Engineer: The target is barrier-to-autointegration factor, a small DNA-binding protein, and the binder is a nanobody.

Target: MTTSQKHRDFVAEPMGEKPVGSLVGIGEVLGKKLEERGFDNAYVVLGQFLVLKKDEDLFREWLKDTCGANAKQSRDCFGCLREWCDAFL

Starting nanobody: EVQLVESGGGVVQPGGSLRLSCAASGFTFSDQLESWVRQAPGKGPEWVSRIDTRSGTTYYADSVKGRFTISRDNSKNTLYLQMNSLRPEDTALYYCARWDVGENPSFSSSQGTLVTVSS

Where do they meet?

Analyst: On a largely helical, hydrophobic patch around target Y43, V44, L50 and V51, with charged E17, R37 and K53 nearby. All structures and outcomes here are computed predictions, not measurements. Numbering is sequential along each chain, with no antibody scheme. Each mutant is compared with the parent, the best design so far.

Engineer: Should R54→V/W99→N be considered a gain-of-binding mutant?

Analyst: No, it loses predicted binding heavily. In the parent, binder R54 forms a salt bridge with target E17 and hydrogen-bonds to Y43, while binder W99 bonds to the Y43 backbone and lies against G47. The mutant has no reliable placement, and neither replacement can be blamed alone.

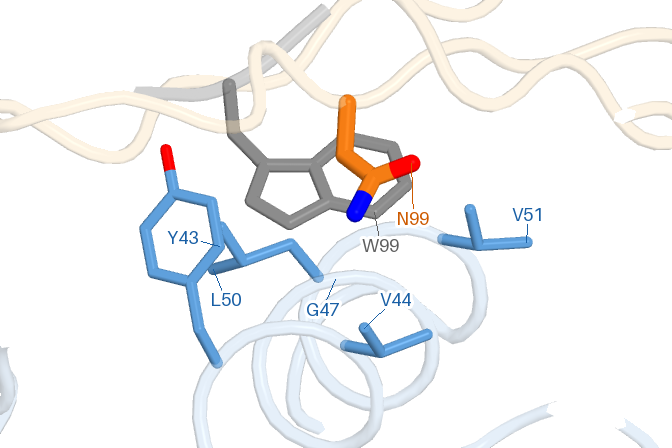
W99→N, old side chain gray and new orange, with target Y43, G47 and L50 in blue. Here and below, any dashes link polar atoms that lie close in one sampled model; the description keeps to bonds found in a majority of the models.

Engineer: What is the expected affinity change for W99→R?

Analyst: A large decrease, with no dependable docking. Tryptophan covers target G47, and arginine probably brings an unwelcome charge into those nonpolar surroundings.

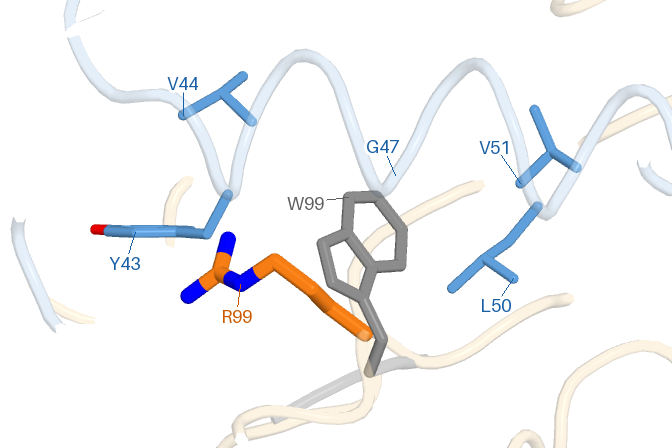
W99→R laid onto the parent's pose, near target Y43, G47 and L50.

Engineer: What's the binding outcome of S106→T?

Analyst: No meaningful shift is predicted. Either residue only grazes target L89, so the extra methyl seems to add little. Serine stays.

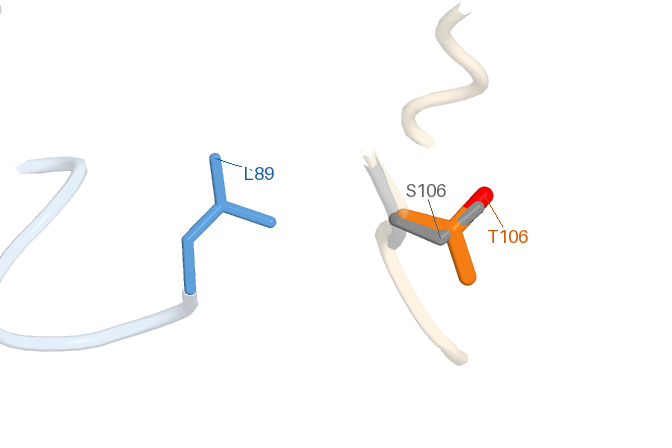
S106→T beside target L89.

Engineer: Which direction does binding move with T57→K/D100→N?

Analyst: Upward in the prediction, making this the parent. Neither position holds a lasting target contact before or after. The more positive charge might help, but contacts don't explain the gain.

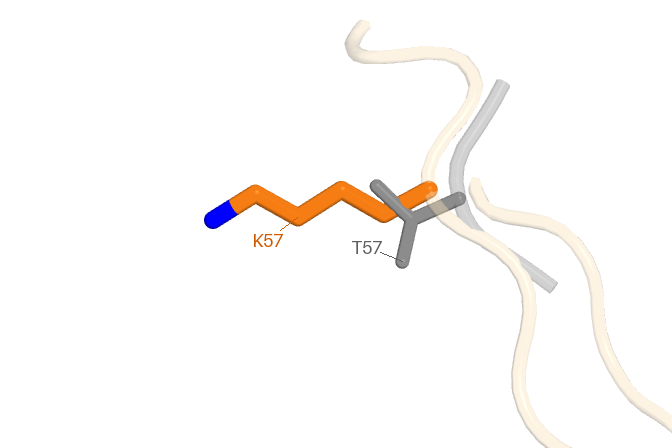
T57→K, with no target residue close enough to draw.

Engineer: If we introduce F107→W, should the binder improve?

Analyst: No, expect a decline. Both rings rest on target L50 and V51, so the larger indole may simply fit less comfortably.

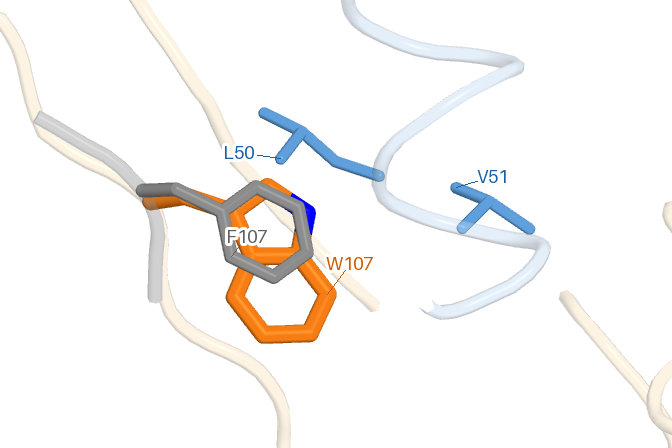
F107→W beside target L50 and V51.

Engineer: Does Q32→A/E103→G gain binding?

Analyst: Yes, a gain is predicted, and both replacements carry forward. Neither position steadily touches the target in either design. Removing a negative charge or altering loop flexibility could contribute.

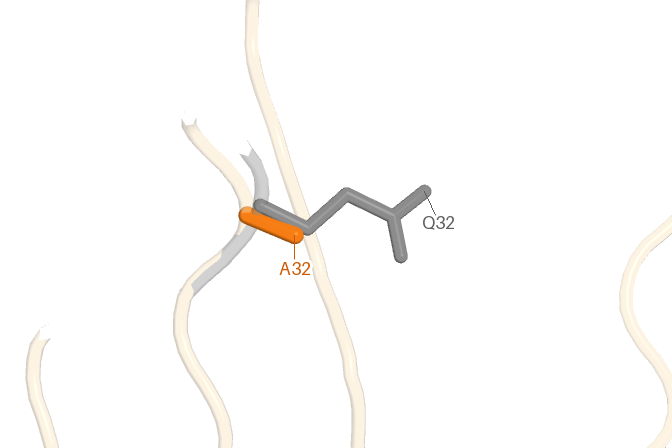
Q32→A, with no target residue in drawing range.

Engineer: What affinity change is expected for Y59→T?

Analyst: None to speak of, so tyrosine stays. Its ring leans on target R37 and G38, which threonine only brushes. New contacts may compensate: binder R50 meets target F39, and binder K57 pairs with target D40.

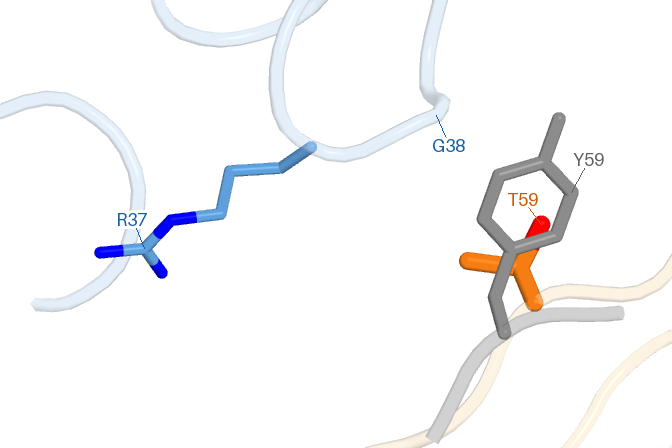
Y59→T beside target R37 and G38.

Engineer: How does binding fare with Y59→L/V101→I?

Analyst: A reduction is predicted. Position 59 shifts from target R37 and G38 to G38 and F39, while isoleucine keeps valine's contact with target Y43. Either the lost ring or the added bulk at 101 could be responsible.

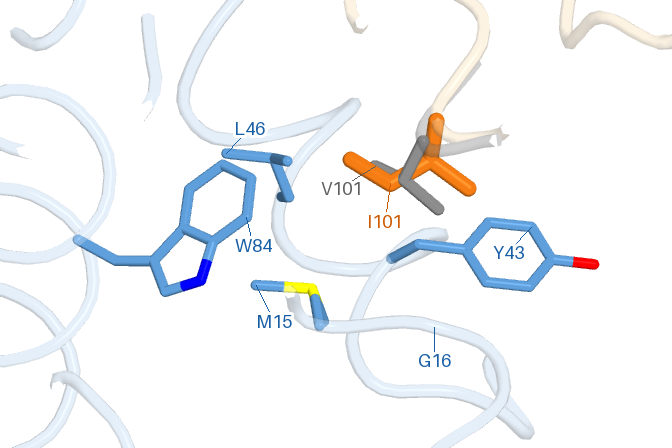
V101→I near target Y43, L46 and W84.

Engineer: Which way does binding go with R50→V/F107→A?

Analyst: Sharply downward in the prediction, leaving no trustworthy pose. Binder R50 hydrogen-bonds to the target's G38 backbone and touches V44, while binder F107 covers target L50 and V51. Valine's side chain cannot make that bond, and alanine offers little surface, though their separate costs are unknown.

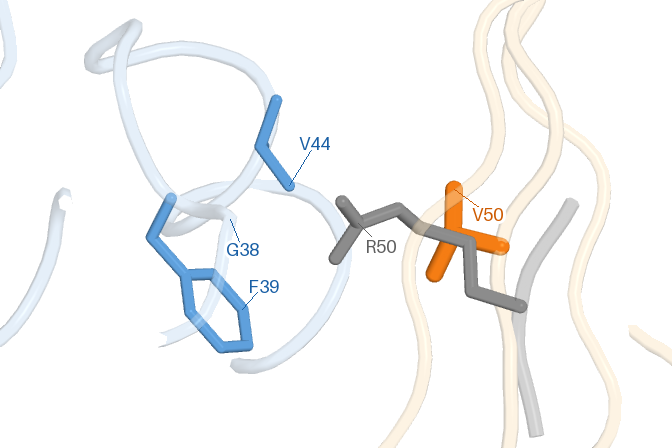
R50→V near target G38, F39 and V44.

Engineer: Should we expect W99→L to improve the binder?

Analyst: Yes, improvement is expected, and this becomes the parent. Leucine trades tryptophan's bond to the target's Y43 backbone and its G47 contact for packing against L46 and L50. Binder P105 also leaves target W84. Given arginine's result, nonpolar fit seems to matter more here than hydrogen bonding.

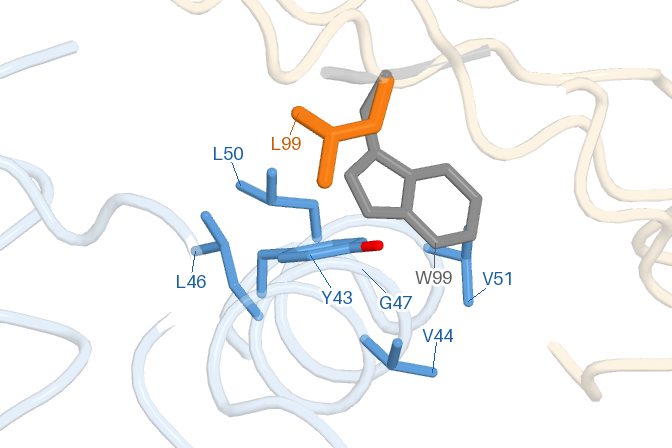
W99→L among target Y43, L46, G47 and L50.

Engineer: Is D52→N/N104→E a gain-of-binding mutant?

Analyst: No, it loses predicted binding. Neither original residue steadily contacts the target. N52 adds a hydrogen bond to target Y43, while E104 stays unengaged. Binder P105 moves from target L89 to W84, and the parent's salt bridge from binder D62 to target R37 disappears, perhaps outweighing the new bond.

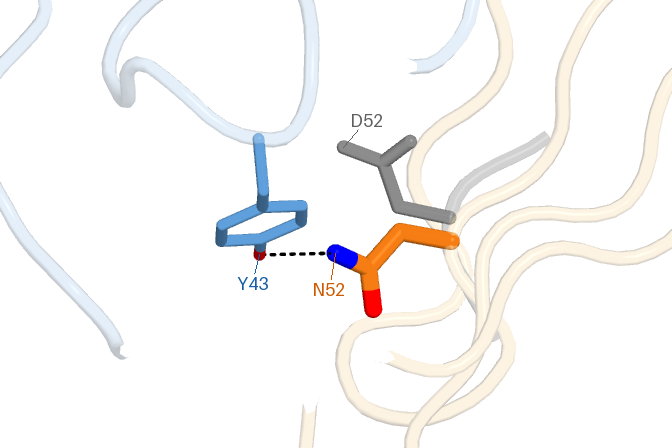
D52→N beside target Y43.

Engineer: What should happen to affinity with S55→N/N104→E?

Analyst: A decrease is expected. Neither position engages the target before or after, and binder P105 gains target W84, so the contacts leave the loss unexplained.

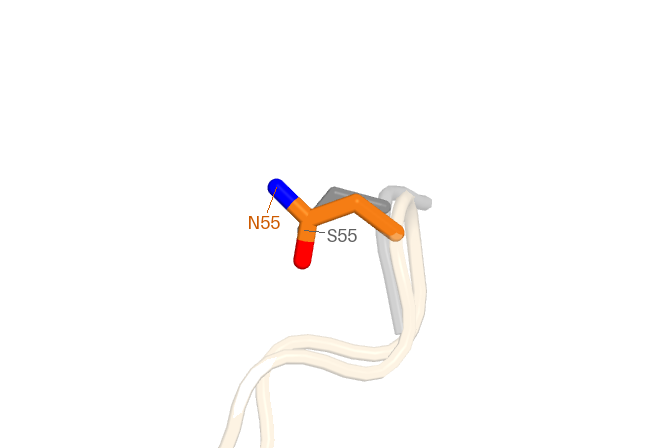
S55→N, with no target residue near enough to show.

Engineer: What's the outcome for R50→Y?

Analyst: A reduction in modelled binding, although tyrosine keeps the target's G38 backbone bond and V44 contact. Binder W47 gains packing, but binder P45, Y59 and D62 lose target L58, G38 and R37, respectively. The ring may nudge the wider interface out of position.

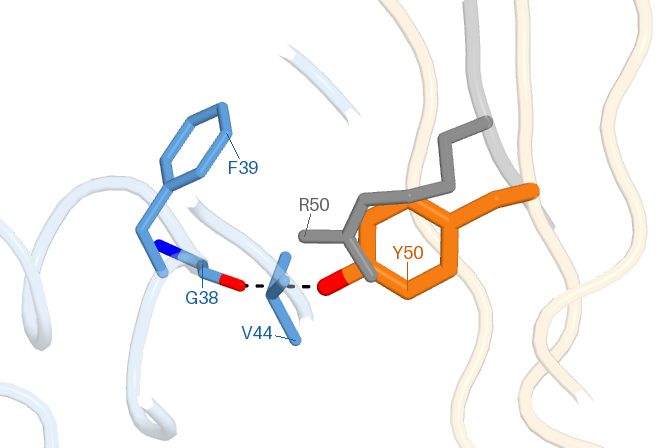
R50→Y near target G38, F39 and V44.

Engineer: Where does binding move with D52→N/S55→N?

Analyst: Downward, as computed. N52 again gains a bond to target Y43, while position 55 remains uninvolved. Binder D62 again loses target R37, which may cost more than added packing on target F39 and W84 returns.

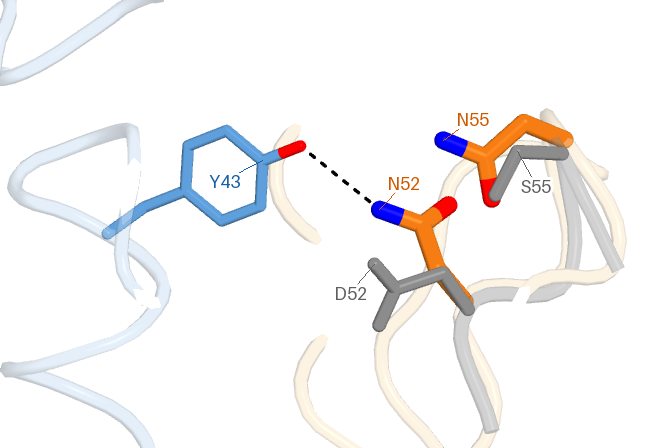
D52→N/S55→N with target Y43.

Engineer: Would T58→I/N104→E improve the binder?

Analyst: No, expect a decline. Neither position has a steady target partner in either design. Binder L33 loses target Y43, although binder D52 gains a bond to it. Every mutant containing E104 declines, which casts suspicion on it without isolating it.

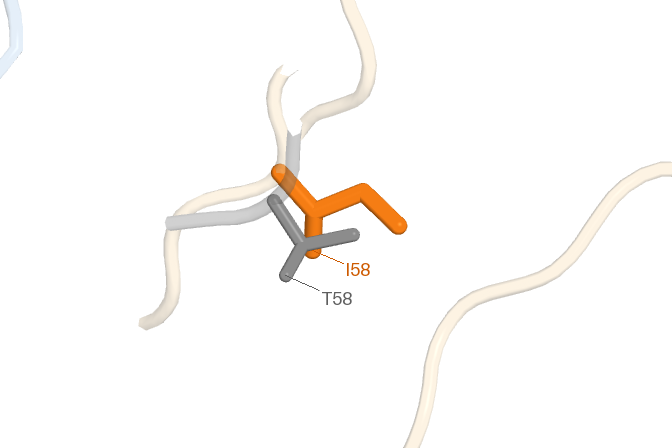
T58→I, with no target residue close enough to draw.

Engineer: Does D52→N alone gain binding?

Analyst: No, predicted binding falls. Asparagine only skims target Y43, and binder D62 loses target R37, as in the other N52 mutants. Aspartate lacks a steady target contact but may help position its neighbours.

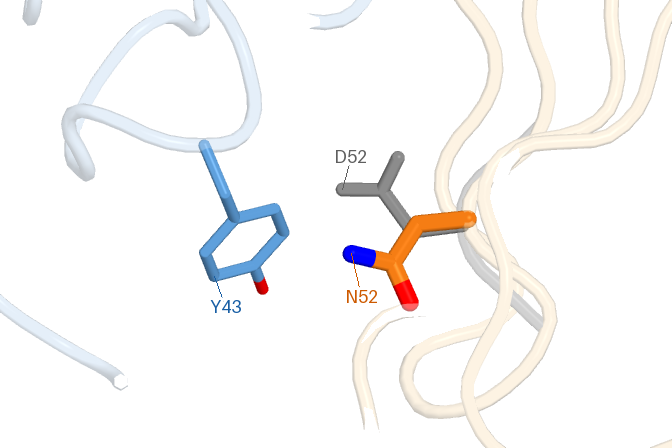
D52→N near target Y43.

Engineer: What is the expected affinity change for Y59→N/P105→L?

Analyst: Essentially none, so the parent stays. Position 59 swaps packing on target G38 for a bond to the R37 backbone, and position 105 swaps target L89 for W84. Binder R50 gains target F39 while binder L99 loses target L50. The trades appear to cancel.

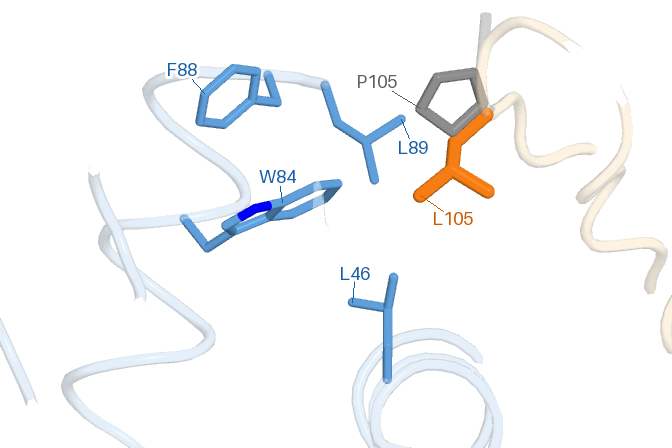
P105→L near target W84, F88 and L89.

Engineer: What does L33→F/Y59→F do to binding?

Analyst: It reduces it in the prediction. Position 33 moves from target Y43 and V44 to V44, G47 and V51, while F59 retains target G38. Binder W47 loses V51, possibly crowded out by F33, though the replacements aren't separated.

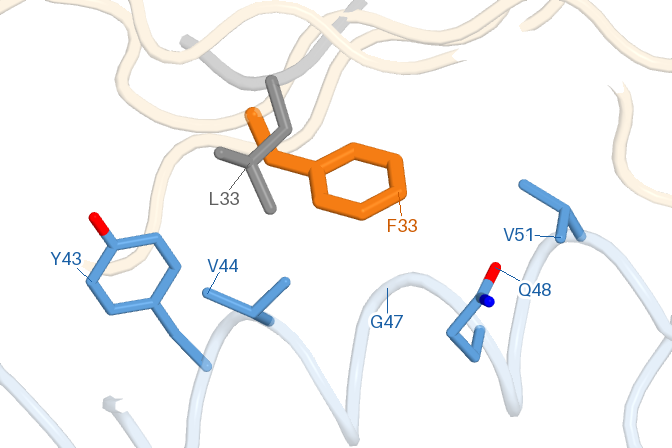
L33→F near target Y43, V44, G47 and V51.

Engineer: Which direction does binding take with A32→P/G103→E?

Analyst: Downward, as modelled. Neither position steadily meets the target before or after. Despite some new contacts elsewhere, binder D62, P105 and F107 lose target R37, L89 and V51, respectively. Stiffer loops or the restored negative charge might be responsible.

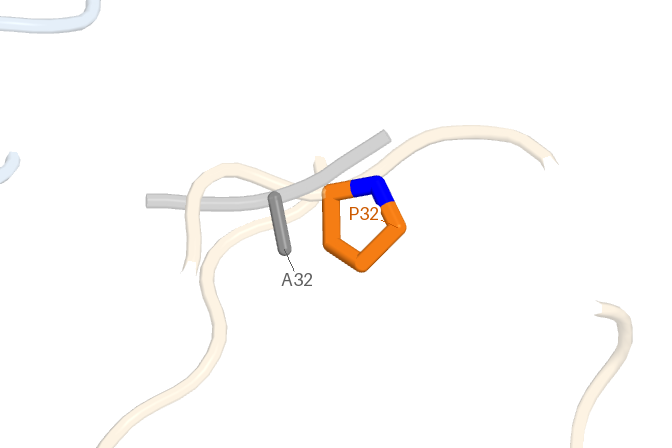
A32→P, with no target residue in drawing range.

Engineer: Which design is best overall?

Analyst: The one carrying Q32→A/T57→K/W99→L/D100→N/E103→G. It is predicted to bind far better than the start, with a confidently modelled interface.

Final nanobody: EVQLVESGGGVVQPGGSLRLSCAASGFTFSDALESWVRQAPGKGPEWVSRIDTRSGKTYYADSVKGRFTISRDNSKNTLYLQMNSLRPEDTALYYCARLNVGGNPSFSSSQGTLVTVSS

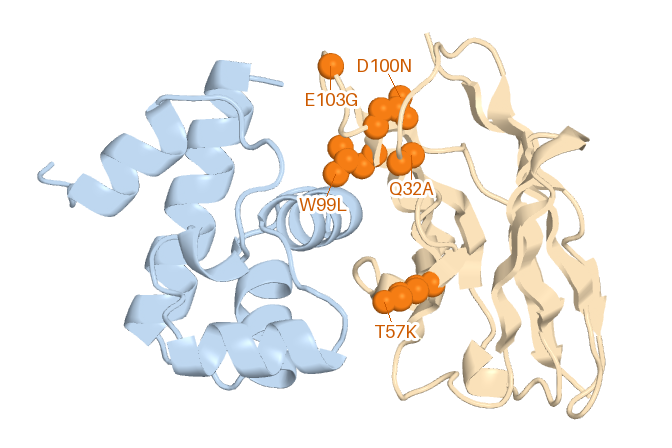
The final complex, target pale blue and binder pale orange, with side chains that differ from the start as orange spheres.

Engineer: What does this target want from a binder?

Analyst: The predictions favor a closely fitted nonpolar centre: binder L99 on target L46 and L50, F107 on L50 and V51, L33 and V101 on Y43, V37 and W47 on V51, and P45 on L52 and L58. Around it sit polar links, from binder R50 to the target's G38 backbone, R54 to E17, D62 to R37, and Q39 to K53.

Binder positions 59, 105 and 106 tolerate some variation. Outside the contacts, paired replacements that remove negative charge are favored and those adding it are not, but D52 is worth keeping. The predictions argue against arginine at 99, tryptophan at 107, tyrosine at 50, and shrinking R50 and F107 together.